# Sequential mutational analysis of a minibinder against a Hymenobacter nucleotidyl transferase domain

The target is the polymerase nucleotidyl transferase domain-containing protein from Hymenobacter.

Target sequence: MQQLPLSLDYVRQVVAEYFADKPVKKVQVFGSYARGEATAESDLDLLLEMEHPVGFAFFDYARNLEERLGLKVDVGTGVSEYIMRYIQRDLKTIYERAQRQAA

Starting minibinder, the first parent sequence: QKEKEEALEHLPKAKERLDELIEEREQGGNDNYEEELAEIAIELFTLYGFRIRKAGDPEGREIVRELLEEMAKYDPEYKEELDEILERVQ

The predicted pose of the binder on its target:
Amino acid sequence: MQQLPLSLDYVRQVVAEYFADKPVKKVQVFGSYARGEATAESDLDLLLEMEHPVGFAFFDYARNLEERLGLKVDVGTGVSEYIMRYIQRDLKTIYERAQRQAA
Amino acid sequence: QKEKEEALEHLPKAKERLDELIEEREQGGNDNYEEELAEIAIELFTLYGFRIRKAGDPEGREIVRELLEEMAKYDPEYKEELDEILERVQ
């Protein structure tokens, strides 16, 4: 069993396993987890970069991760420059699909 | 103050997209209806969770809720999914 707040190493592990077979290029954390200020009550805030749209299946990601991690997870994608100004300084990449463009 | 005003600008654009999508469907076609509906819902959900809730913007929250409720009433096929999203917009 994992204690709250979770370590980022554990979050990285679960996120990498979960998203490996999903059309997600990159996952970044922001907020209290990214700042090292998370408490047992903190949500995990995740910004996703999608390879392509997935429709309403997008909303399953938060629920499935909550089941695996045992805490509340917020996910989002496609943020405007407006939103990015408020979250950008905290962003940490915790998962990124290997690039295919080495040529 | 300006941040709240900027968030309110994005919400009218989402409403406009929803109105256009509904009109296209009522006129007998939009091959991408499901995908476009989901994109609007994702945009509203992201704006809510990442900014509106964190900023303490009750007007923005109510507009997001009203749009999601309109989507759920208009389209019973996705009502269950949209109602679940509504439960997360508190």

All structures and changes in binding described here are computed by structure prediction; none is measured in the laboratory.

## p.Ala7Ser, p.Glu34Val, p.Glu35Tyr and p.Arg88Tyr

In the parent sequence, Ala7 packs against the target's Tyr82, Glu34 only grazes its Phe56, and Glu35 lies on its Pro53. Arg88, on the last helix, forms a salt bridge with the target's Glu66 and a side-chain hydrogen bond to the backbone of Val73.

Following p.Ala7Ser, p.Glu34Val, p.Glu35Tyr and p.Arg88Tyr, this binder is predicted to bind the target much less tightly. The parent sequence is retained. The modelled complex is too uncertain for the new contacts to be read. Tyr88 cannot replace the salt bridge of Arg88, but whether that loss drives the result remains open.

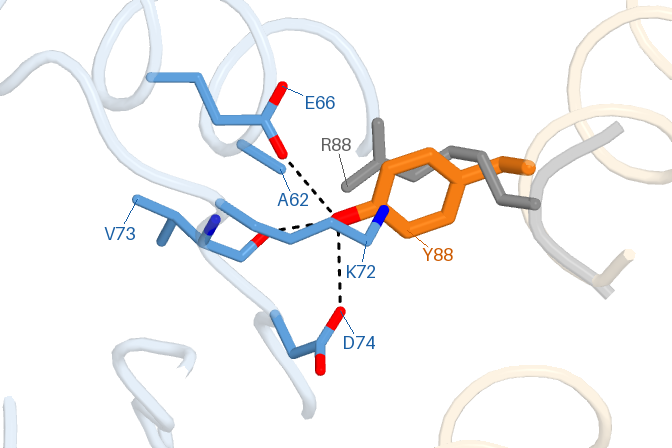
Close-up of p.Arg88Tyr, with the old side chain in gray, the new one in orange and target residues, including Glu66, Val73 and Asp74, in blue. Each close-up shows one of several predicted models, with close polar atoms joined by dashes; some don't hold up in repeat predictions, and the text doesn't count them.

## p.Ile22His and p.Gly49Asn

Neither Ile22, on helix 1, nor Gly49, on helix 2, has a steady contact with the target in the parent sequence.

Predicted affinity class for p.Ile22His with p.Gly49Asn: improved. Both mutations are carried forward. His22 still touches nothing on the target, whereas Asn49 packs against the target's Asp74 and its side chain hydrogen-bonds to the backbone of Val75. Binder Glu34 also gains contact with the target's Phe56. The new polar contacts of Asn49 plausibly contribute, although the two mutations are not separated.

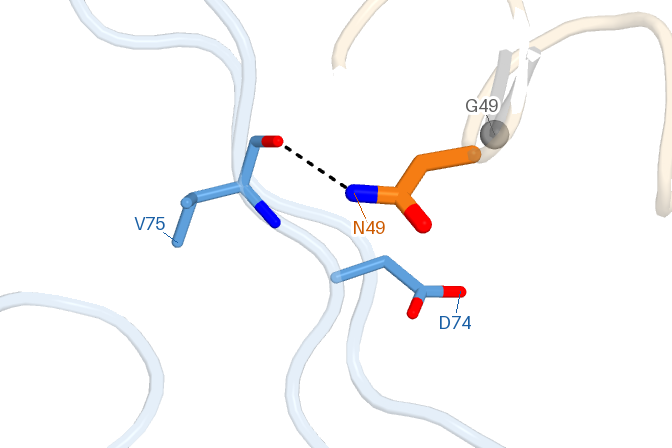
Close-up of p.Gly49Asn beside target residues Asp74 and Val75.

## p.Ala38Val, p.Ala41Glu, p.Arg51Gln and p.Arg53Trp

All four positions lie on helix 2. Ala38 packs on the target's Gly55 and Phe56, and Ala41 on its Phe59. Arg51 packs on Tyr82 and Tyr86 and hydrogen-bonds to Tyr82. Arg53 forms salt bridges with Asp43 and Asp74, but also sits near the like-charged Lys72.

The p.Ala38Val, p.Ala41Glu, p.Arg51Gln and p.Arg53Trp variant is built from the parent sequence. Toward the target, it is predicted to be by far the weaker binder, and the parent sequence is retained. Its contacts cannot be read with confidence. One possible factor is Glu41, which would bring a charge to the nonpolar surface around the target's Phe59.

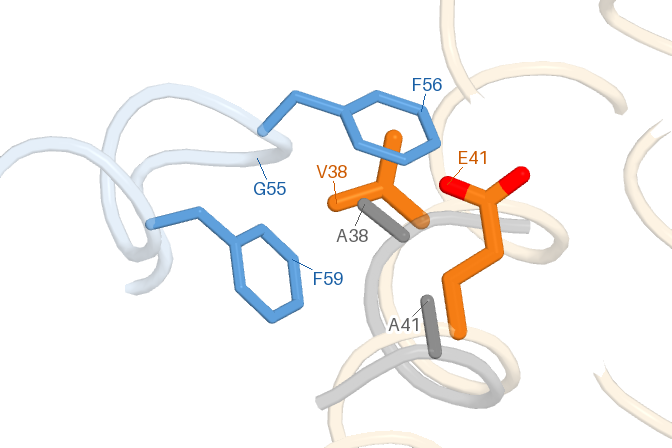
Close-up of p.Ala38Val and p.Ala41Glu, with the variant laid onto the parent pose near target residues Gly55, Phe56 and Phe59.

## p.Glu3Pro, p.Asn30Pro, p.Glu35Gln and p.Arg88Met

Glu3 makes marginal contact with the target's Tyr82, Asn30 has no steady contact, and Glu35 packs on Pro53. Arg88 forms a salt bridge with Glu66.

Following p.Glu3Pro, p.Asn30Pro, p.Glu35Gln and p.Arg88Met, this binder is predicted to bind the target more tightly. All four mutations enter the parent sequence. Pro3, Pro30 and Gln35 preserve the previous contact pattern, while Met88 exchanges the salt bridge for packing on the target's Phe59. That nonpolar contact may compensate for the lost charge pair, but no single mutation can be credited.

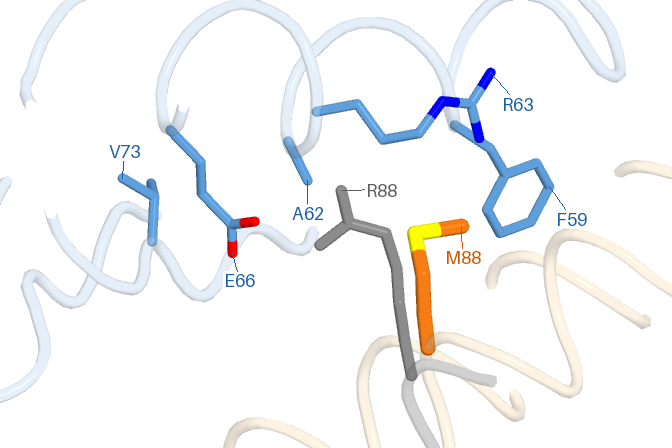
Close-up of p.Arg88Met near target residues Phe59, Glu66 and Val73.

## p.Thr46Phe and p.Arg51Trp

Thr46 packs on the target's Gly76, and its side chain hydrogen-bonds to the backbone of Thr77. Arg51 packs on Tyr82 and Tyr86.

Predicted affinity class for p.Thr46Phe with p.Arg51Trp: compromised. The parent sequence is retained. Phe46 reaches the target's Phe30, Gly76 and Ile83, and Trp51 keeps both tyrosine contacts. Elsewhere, however, binder Asn49 loses its hydrogen bond to Val75, and binder Phe50 loses contact with Leu47 and Val75. The larger Phe46 may crowd these neighbors.

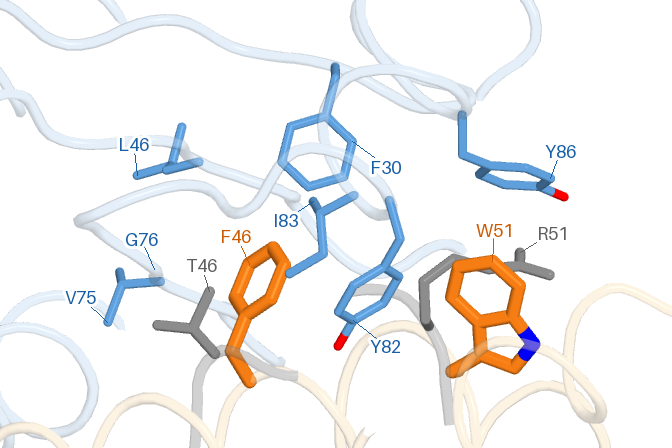
Close-up of p.Thr46Phe and p.Arg51Trp near target residues Phe30, Gly76, Tyr82, Ile83 and Tyr86.

## p.Glu6Asp, p.Glu39Leu, p.Ala41Leu and p.Ile42Tyr

Glu6 packs on the target's Tyr82, forms a salt bridge with Arg85 and hydrogen-bonds to Tyr86. Glu39 skims Pro53, Ala41 packs on Phe59, and Ile42 packs on Phe58 and Phe59.

The p.Glu6Asp, p.Glu39Leu, p.Ala41Leu and p.Ile42Tyr variant is built from the parent sequence. Toward the target, it is predicted to be much the weaker binder, so the parent sequence stands. Asp6 keeps only Tyr82. Leu39 packs on Pro53, Leu41 adds Phe56, and Tyr42 gains several contacts, including side-chain hydrogen bonds to the backbones of Val54 and Gly55. Binder Ala38 loses Phe56, Arg51 loses Tyr82, and Glu84 comes close to the like-charged Asp60. The added bulk on helix 2 may cost more than its contacts return.

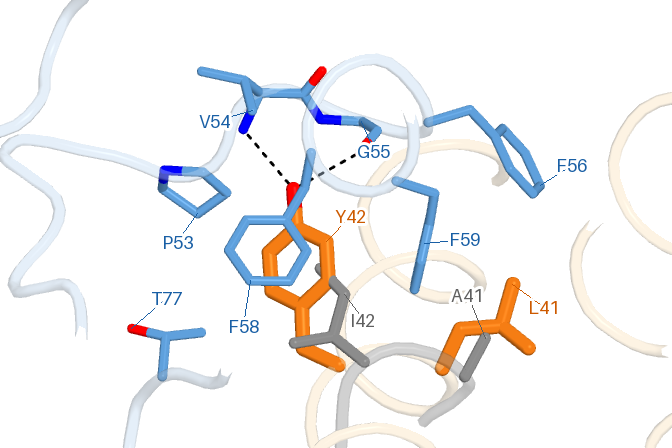
Close-up of p.Ile42Tyr and p.Ala41Leu near target residues Pro53, Val54, Gly55, Phe56, Phe58 and Phe59.

## p.Pro3Leu, p.Glu6Ile, p.Ala41Tyr and p.Arg51Val

Pro3 lightly touches the target's Tyr82. Glu6 contacts Tyr82, Arg85 and Tyr86, Ala41 packs on Phe59, and Arg51 packs on Tyr82 and Tyr86.

Following p.Pro3Leu, p.Glu6Ile, p.Ala41Tyr and p.Arg51Val, this binder is predicted to bind the target far less tightly. The parent sequence is unchanged. Leu3 packs on Tyr86, Ile6 on Tyr82, Ile83 and Tyr86, Tyr41 on Phe56 and Phe59, and Val51 on Ile83. Binder Phe50 loses Ile83, and Glu84 again approaches Asp60. The gained contacts do not explain the decline; crowding by the larger Tyr41 is one possibility.

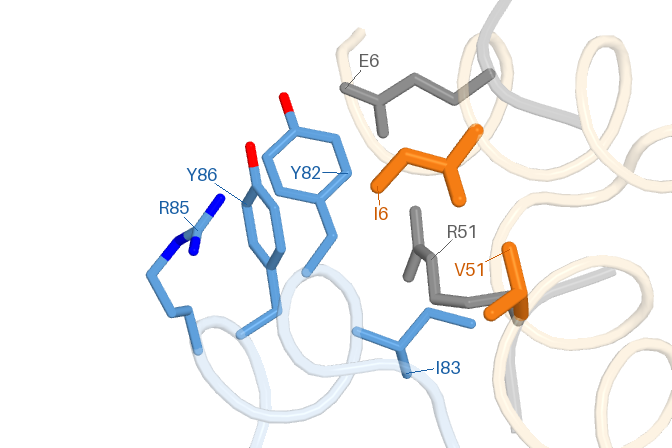
Close-up of p.Glu6Ile and p.Arg51Val near target residues Tyr82, Ile83, Arg85 and Tyr86.

## p.Glu6Val, p.Ile42Val, p.Phe45Val and p.Arg53Asn

Glu6 retains its contacts with the target's Tyr82, Arg85 and Tyr86. Ile42 packs on Phe58 and Phe59, and Phe45 on Phe59. Arg53 pairs with Asp43 and Asp74 while lying near Lys72.

Predicted affinity class for p.Glu6Val, p.Ile42Val, p.Phe45Val and p.Arg53Asn: essentially unaltered. None is carried forward. Val6 and Asn53 have no steady contact with the target, but Val42 and Val45 preserve the phenylalanine contacts, and binder Glu39 now packs on Pro53. The retained nonpolar packing may help offset the lost charge pairs.

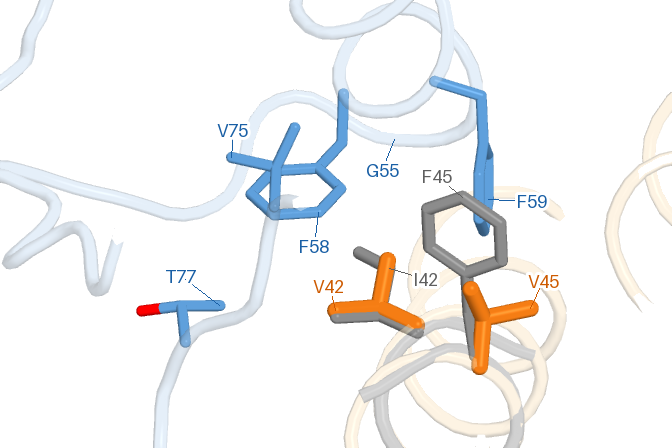
Close-up of p.Ile42Val and p.Phe45Val near target residues Phe58 and Phe59.

## p.Glu6Asp, p.Phe50Gly, p.Arg51Pro and p.Glu81Trp

Glu6 and Arg51 contact the target as before. Phe50 packs into a nonpolar cluster of Phe30, Leu47, Val75, Gly76, Val79 and Ile83, and Glu81, on helix 4, packs on Phe56.

The p.Glu6Asp, p.Phe50Gly, p.Arg51Pro and p.Glu81Trp variant is built from the parent sequence. Toward the target, it is predicted to be a far weaker binder, and the parent sequence is kept. Asp6 loses the Arg85 salt bridge, Gly50 makes no steady contact, Pro51 keeps only Tyr82, and Trp81 adds Asp60. Binder Asn49, Lys54 and Met88 also lose contacts, while Thr46 gains Ile83. Gly50 has no side chain to fill the nonpolar cluster, a likely contributor.

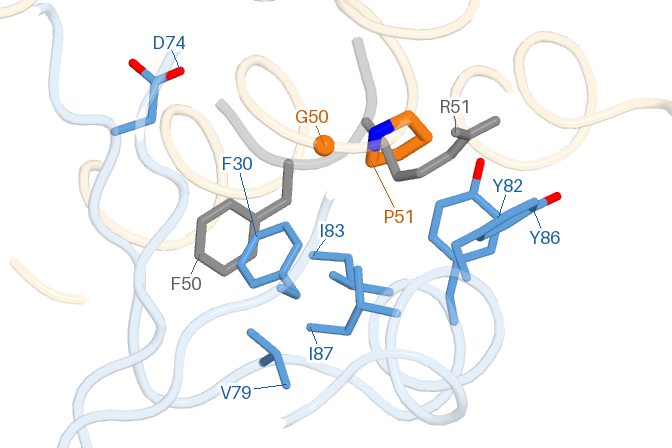
Close-up of p.Phe50Gly and p.Arg51Pro near target residues Phe30, Val79, Tyr82, Ile83 and Tyr86.

## p.Glu6Ala, p.Glu39Val, p.Leu47Trp and p.Phe50Met

Glu6 and Phe50 occupy the sites described above. Glu39 only brushes the target's Pro53, and Leu47 packs on Tyr82 and Ile83.

Following p.Glu6Ala, p.Glu39Val, p.Leu47Trp and p.Phe50Met, this binder is predicted to bind the target much less tightly. The parent sequence remains in place. Ala6 keeps Tyr82 but loses its polar contacts, Val39 has no steady contact, and Trp47 keeps both of its neighbors. Met50 loses Val75 and Ile83, while binder Gln35 gains a side-chain hydrogen bond to the backbone of Gly55. Met50 lacks an aromatic ring and may fill the cluster less completely.

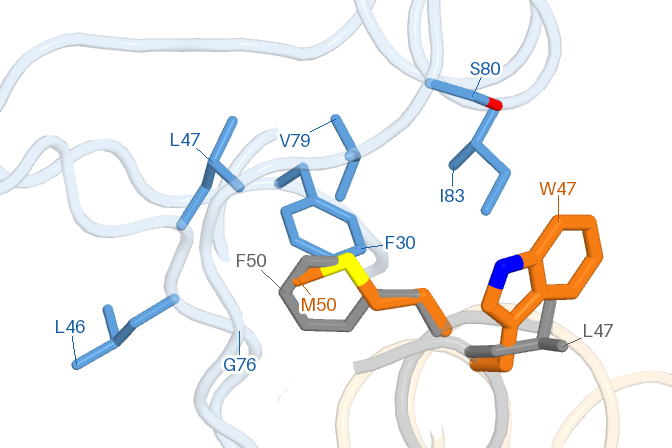
Close-up of p.Phe50Met and p.Leu47Trp near target residues Phe30, Leu47, Gly76, Val79 and Ile83.

## p.His10Gln, p.Phe45Met, p.Arg53Lys and p.Met88Arg

His10 packs on the target's Tyr82, while Phe45 and Met88 pack on Phe59. Arg53 pairs with Asp43 and Asp74 near Lys72.

Predicted affinity class for p.His10Gln, p.Phe45Met, p.Arg53Lys and p.Met88Arg: improved. All four mutations are carried forward, returning position 88 to its starting residue. Gln10 touches Ser80 and Ile83 only lightly, and Met45 keeps Phe59. Arg88 regains its Glu66 salt bridge and side-chain hydrogen bond to the Val73 backbone, while binder Lys54 loses its Asp74 salt bridge. Lys53 retains both acidic partners without the close approach to Lys72, which may help; the individual contributions remain unresolved.

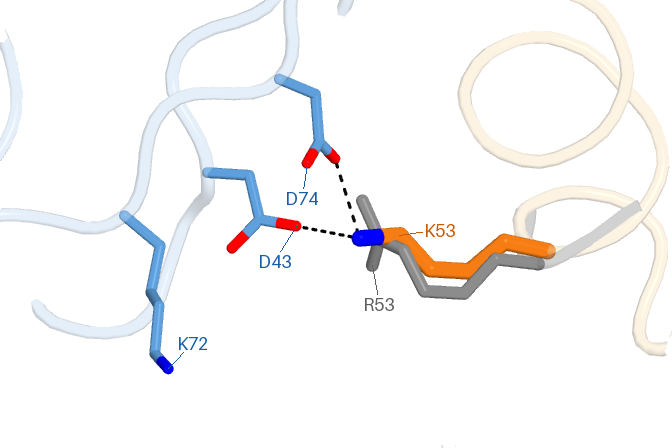
Close-up of p.Arg53Lys near target residues Asp43, Lys72 and Asp74.

## p.Ala7Ser and p.Arg25Lys

Neither Ala7 nor Arg25, both on helix 1, has a steady contact with the target in the current parent sequence.

The p.Ala7Ser and p.Arg25Lys variant is built from the parent sequence. Toward the target, it is predicted to be neither appreciably stronger nor weaker, and the parent sequence is retained. Ser7 and Lys25 also make no steady contact. This fits two small changes away from the interface, one of which preserves positive charge.

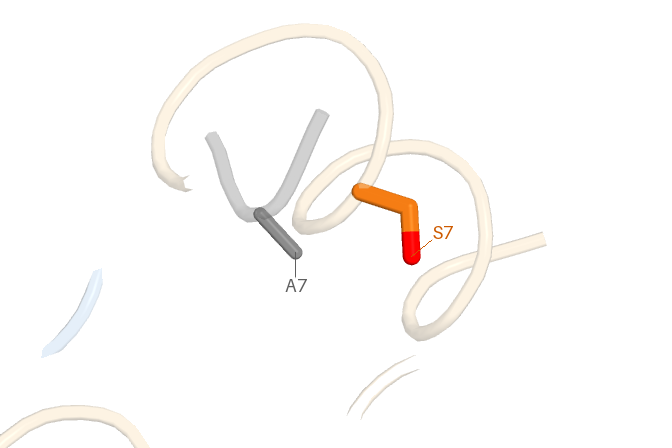
Close-up of p.Ala7Ser, with the old binder laid onto the new pose and no target residue close enough to be drawn.

## p.Ala7Ser and p.Arg51Val

Ala7 remains free of steady target contact, while Arg51 now packs on the target's Ile83.

Following p.Ala7Ser and p.Arg51Val, this binder is predicted to bind the target about as tightly as the parent sequence, which is retained. Ser7 is still without contact, and Val51 keeps Ile83. A nonpolar valine suits this nonpolar neighbor, so the positive charge of Arg51 appears dispensable here.

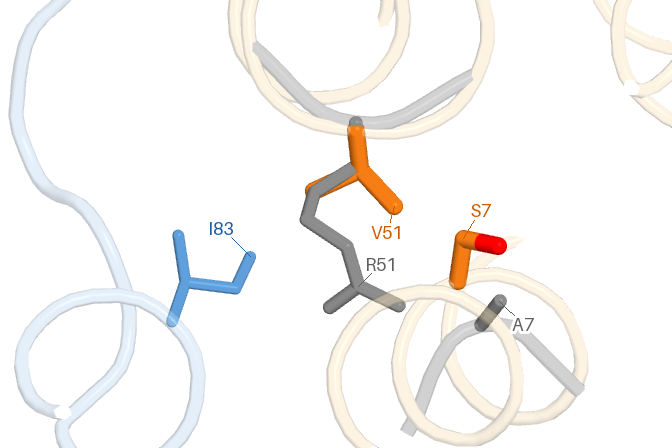
Close-up of p.Arg51Val and p.Ala7Ser near target residue Ile83.

## p.Glu6His, p.Phe50Ser, p.Arg51Tyr and p.Lys53Tyr

Glu6 packs on the target's Tyr82, Phe50 fills its nonpolar cluster, Arg51 packs on Ile83, and Lys53 pairs with Asp43 and Asp74.

Predicted affinity class for p.Glu6His, p.Phe50Ser, p.Arg51Tyr and p.Lys53Tyr: compromised. The parent sequence is retained. His6 adds Ile83 and a hydrogen bond to Ser80, and Tyr51 keeps Ile83. Ser50 retains only Phe30, and Tyr53 barely reaches Asp43. Binder Arg88 gains a salt bridge with Asp74, but Asn49 loses its hydrogen bond to Val75. Small, polar Ser50 is poorly suited to the nonpolar cluster, a probable part of the loss.

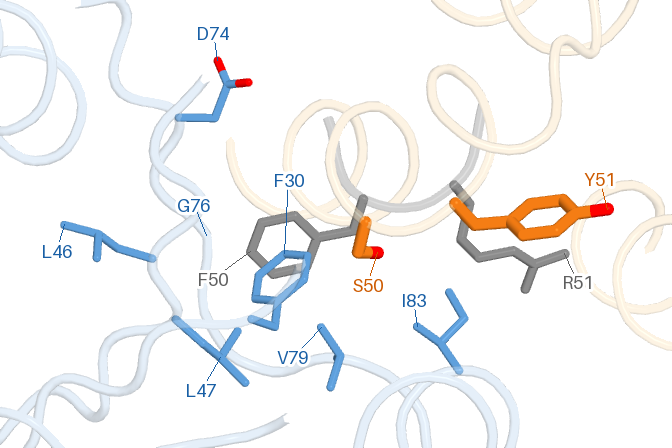
Close-up of p.Phe50Ser and p.Arg51Tyr near target residues Phe30, Leu47, Gly76, Val79 and Ile83.

## p.Glu34Ala and p.Pro58Glu

Glu34 packs on the target's Phe56. Pro58, on helix 3, has no steady contact.

The p.Glu34Ala and p.Pro58Glu variant is built from the parent sequence. Toward the target, it is predicted to be neither clearly stronger nor clearly weaker, so neither mutation is adopted. Ala34 only grazes Phe56, and Glu58 remains without contact. The Glu34 contact therefore seems to contribute little.

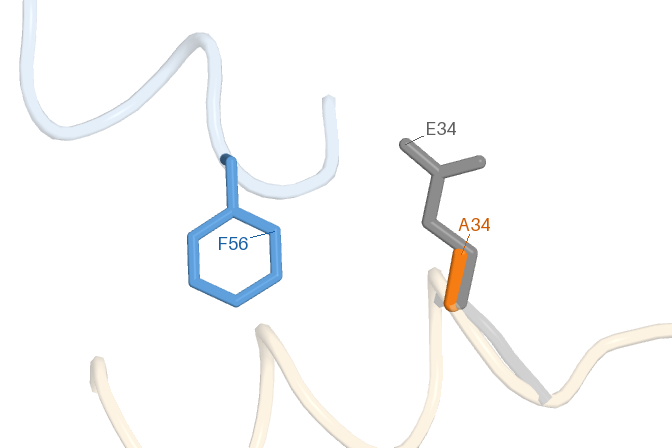
Close-up of p.Glu34Ala near target residue Phe56.

## p.Glu34Tyr, p.Tyr78Ile, p.Glu81Arg and p.Ile85Glu

Glu34, Tyr78 and Glu81 pack on the target's Phe56, and Ile85 packs on both Phe56 and Phe59.

Following p.Glu34Tyr, p.Tyr78Ile, p.Glu81Arg and p.Ile85Glu, this binder is predicted to bind the target less tightly. The parent sequence is retained. Tyr34 makes only slight contact with Phe56, while Ile78 keeps it. Arg81 adds a side-chain hydrogen bond to the Phe56 backbone and a salt bridge with Asp60. Glu85 loses Phe56, and binder Gln35 loses Pro53. Leu82 gains Phe59, and Arg88 packs on Glu66. Placing the charge of Glu85 against phenylalanine may outweigh the gains of Arg81.

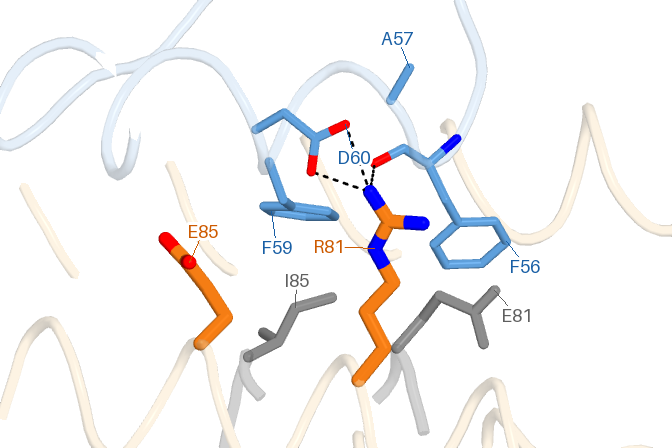
Close-up of p.Glu81Arg and p.Ile85Glu near target residues Phe56, Phe59 and Asp60.

## Final sequence

The overall best design is the parent sequence established by p.His10Gln, p.Phe45Met, p.Arg53Lys and p.Met88Arg. It also carries p.Ile22His, p.Gly49Asn, p.Glu3Pro, p.Asn30Pro and p.Glu35Gln, and is predicted to bind far better than the starting design.

Final minibinder: QKPKEEALEQLPKAKERLDELHEEREQGGPDNYEQELAEIAIELMTLYNFRIKKAGDPEGREIVRELLEEMAKYDPEYKEELDEILERVQ

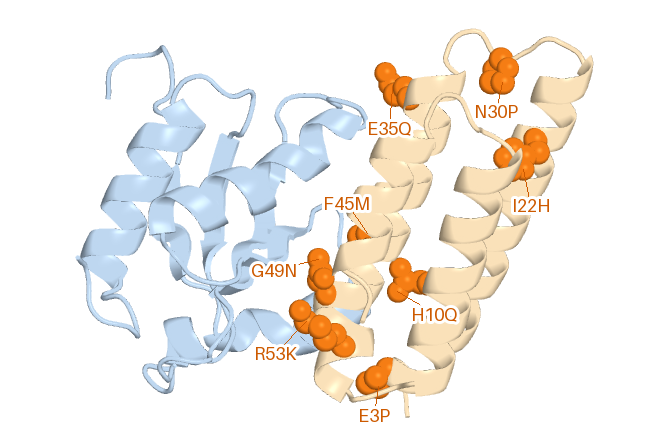
The whole final complex, with the target in pale blue, the binder in pale orange and side chains that differ from the start as orange spheres.

## What this target wants from a binder

The predictions favor a largely nonpolar helix 2 with polar contacts near its end. Phe50 is the clearest anchor: glycine, methionine and serine there all occur in weaker variants, though always alongside other mutations. An aromatic side chain is the best-supported choice for the cluster around the target's Phe30, Leu47, Val79 and Ile83.

Near the target's Phe58 and Phe59, positions 42 and 45 favor nonpolar side chains of moderate size. Valine is tolerated at both in combination, and methionine at 45 belongs to the best design. Ala41 is best left small, since glutamate, leucine and tyrosine all appear in much weaker variants. Ile85 should probably stay nonpolar.

Asn49 is favored for its contacts with Asp74 and Val75, and Thr46 for its fit beside Gly76 and Thr77. Lysine at 53 suits Asp43 and Asp74, yet the asparagine result suggests that this pairing is not indispensable. Position 88 accepts arginine or methionine in improved combinations. Position 51 tolerates valine, while positions 7 and 34 offer little leverage.

The main things to avoid are emptying the Phe50 site, adding bulk at 41 or 46, and placing acidic side chains against the target's phenylalanines. Because most mutations are tested together, these remain predicted preferences rather than isolated effects.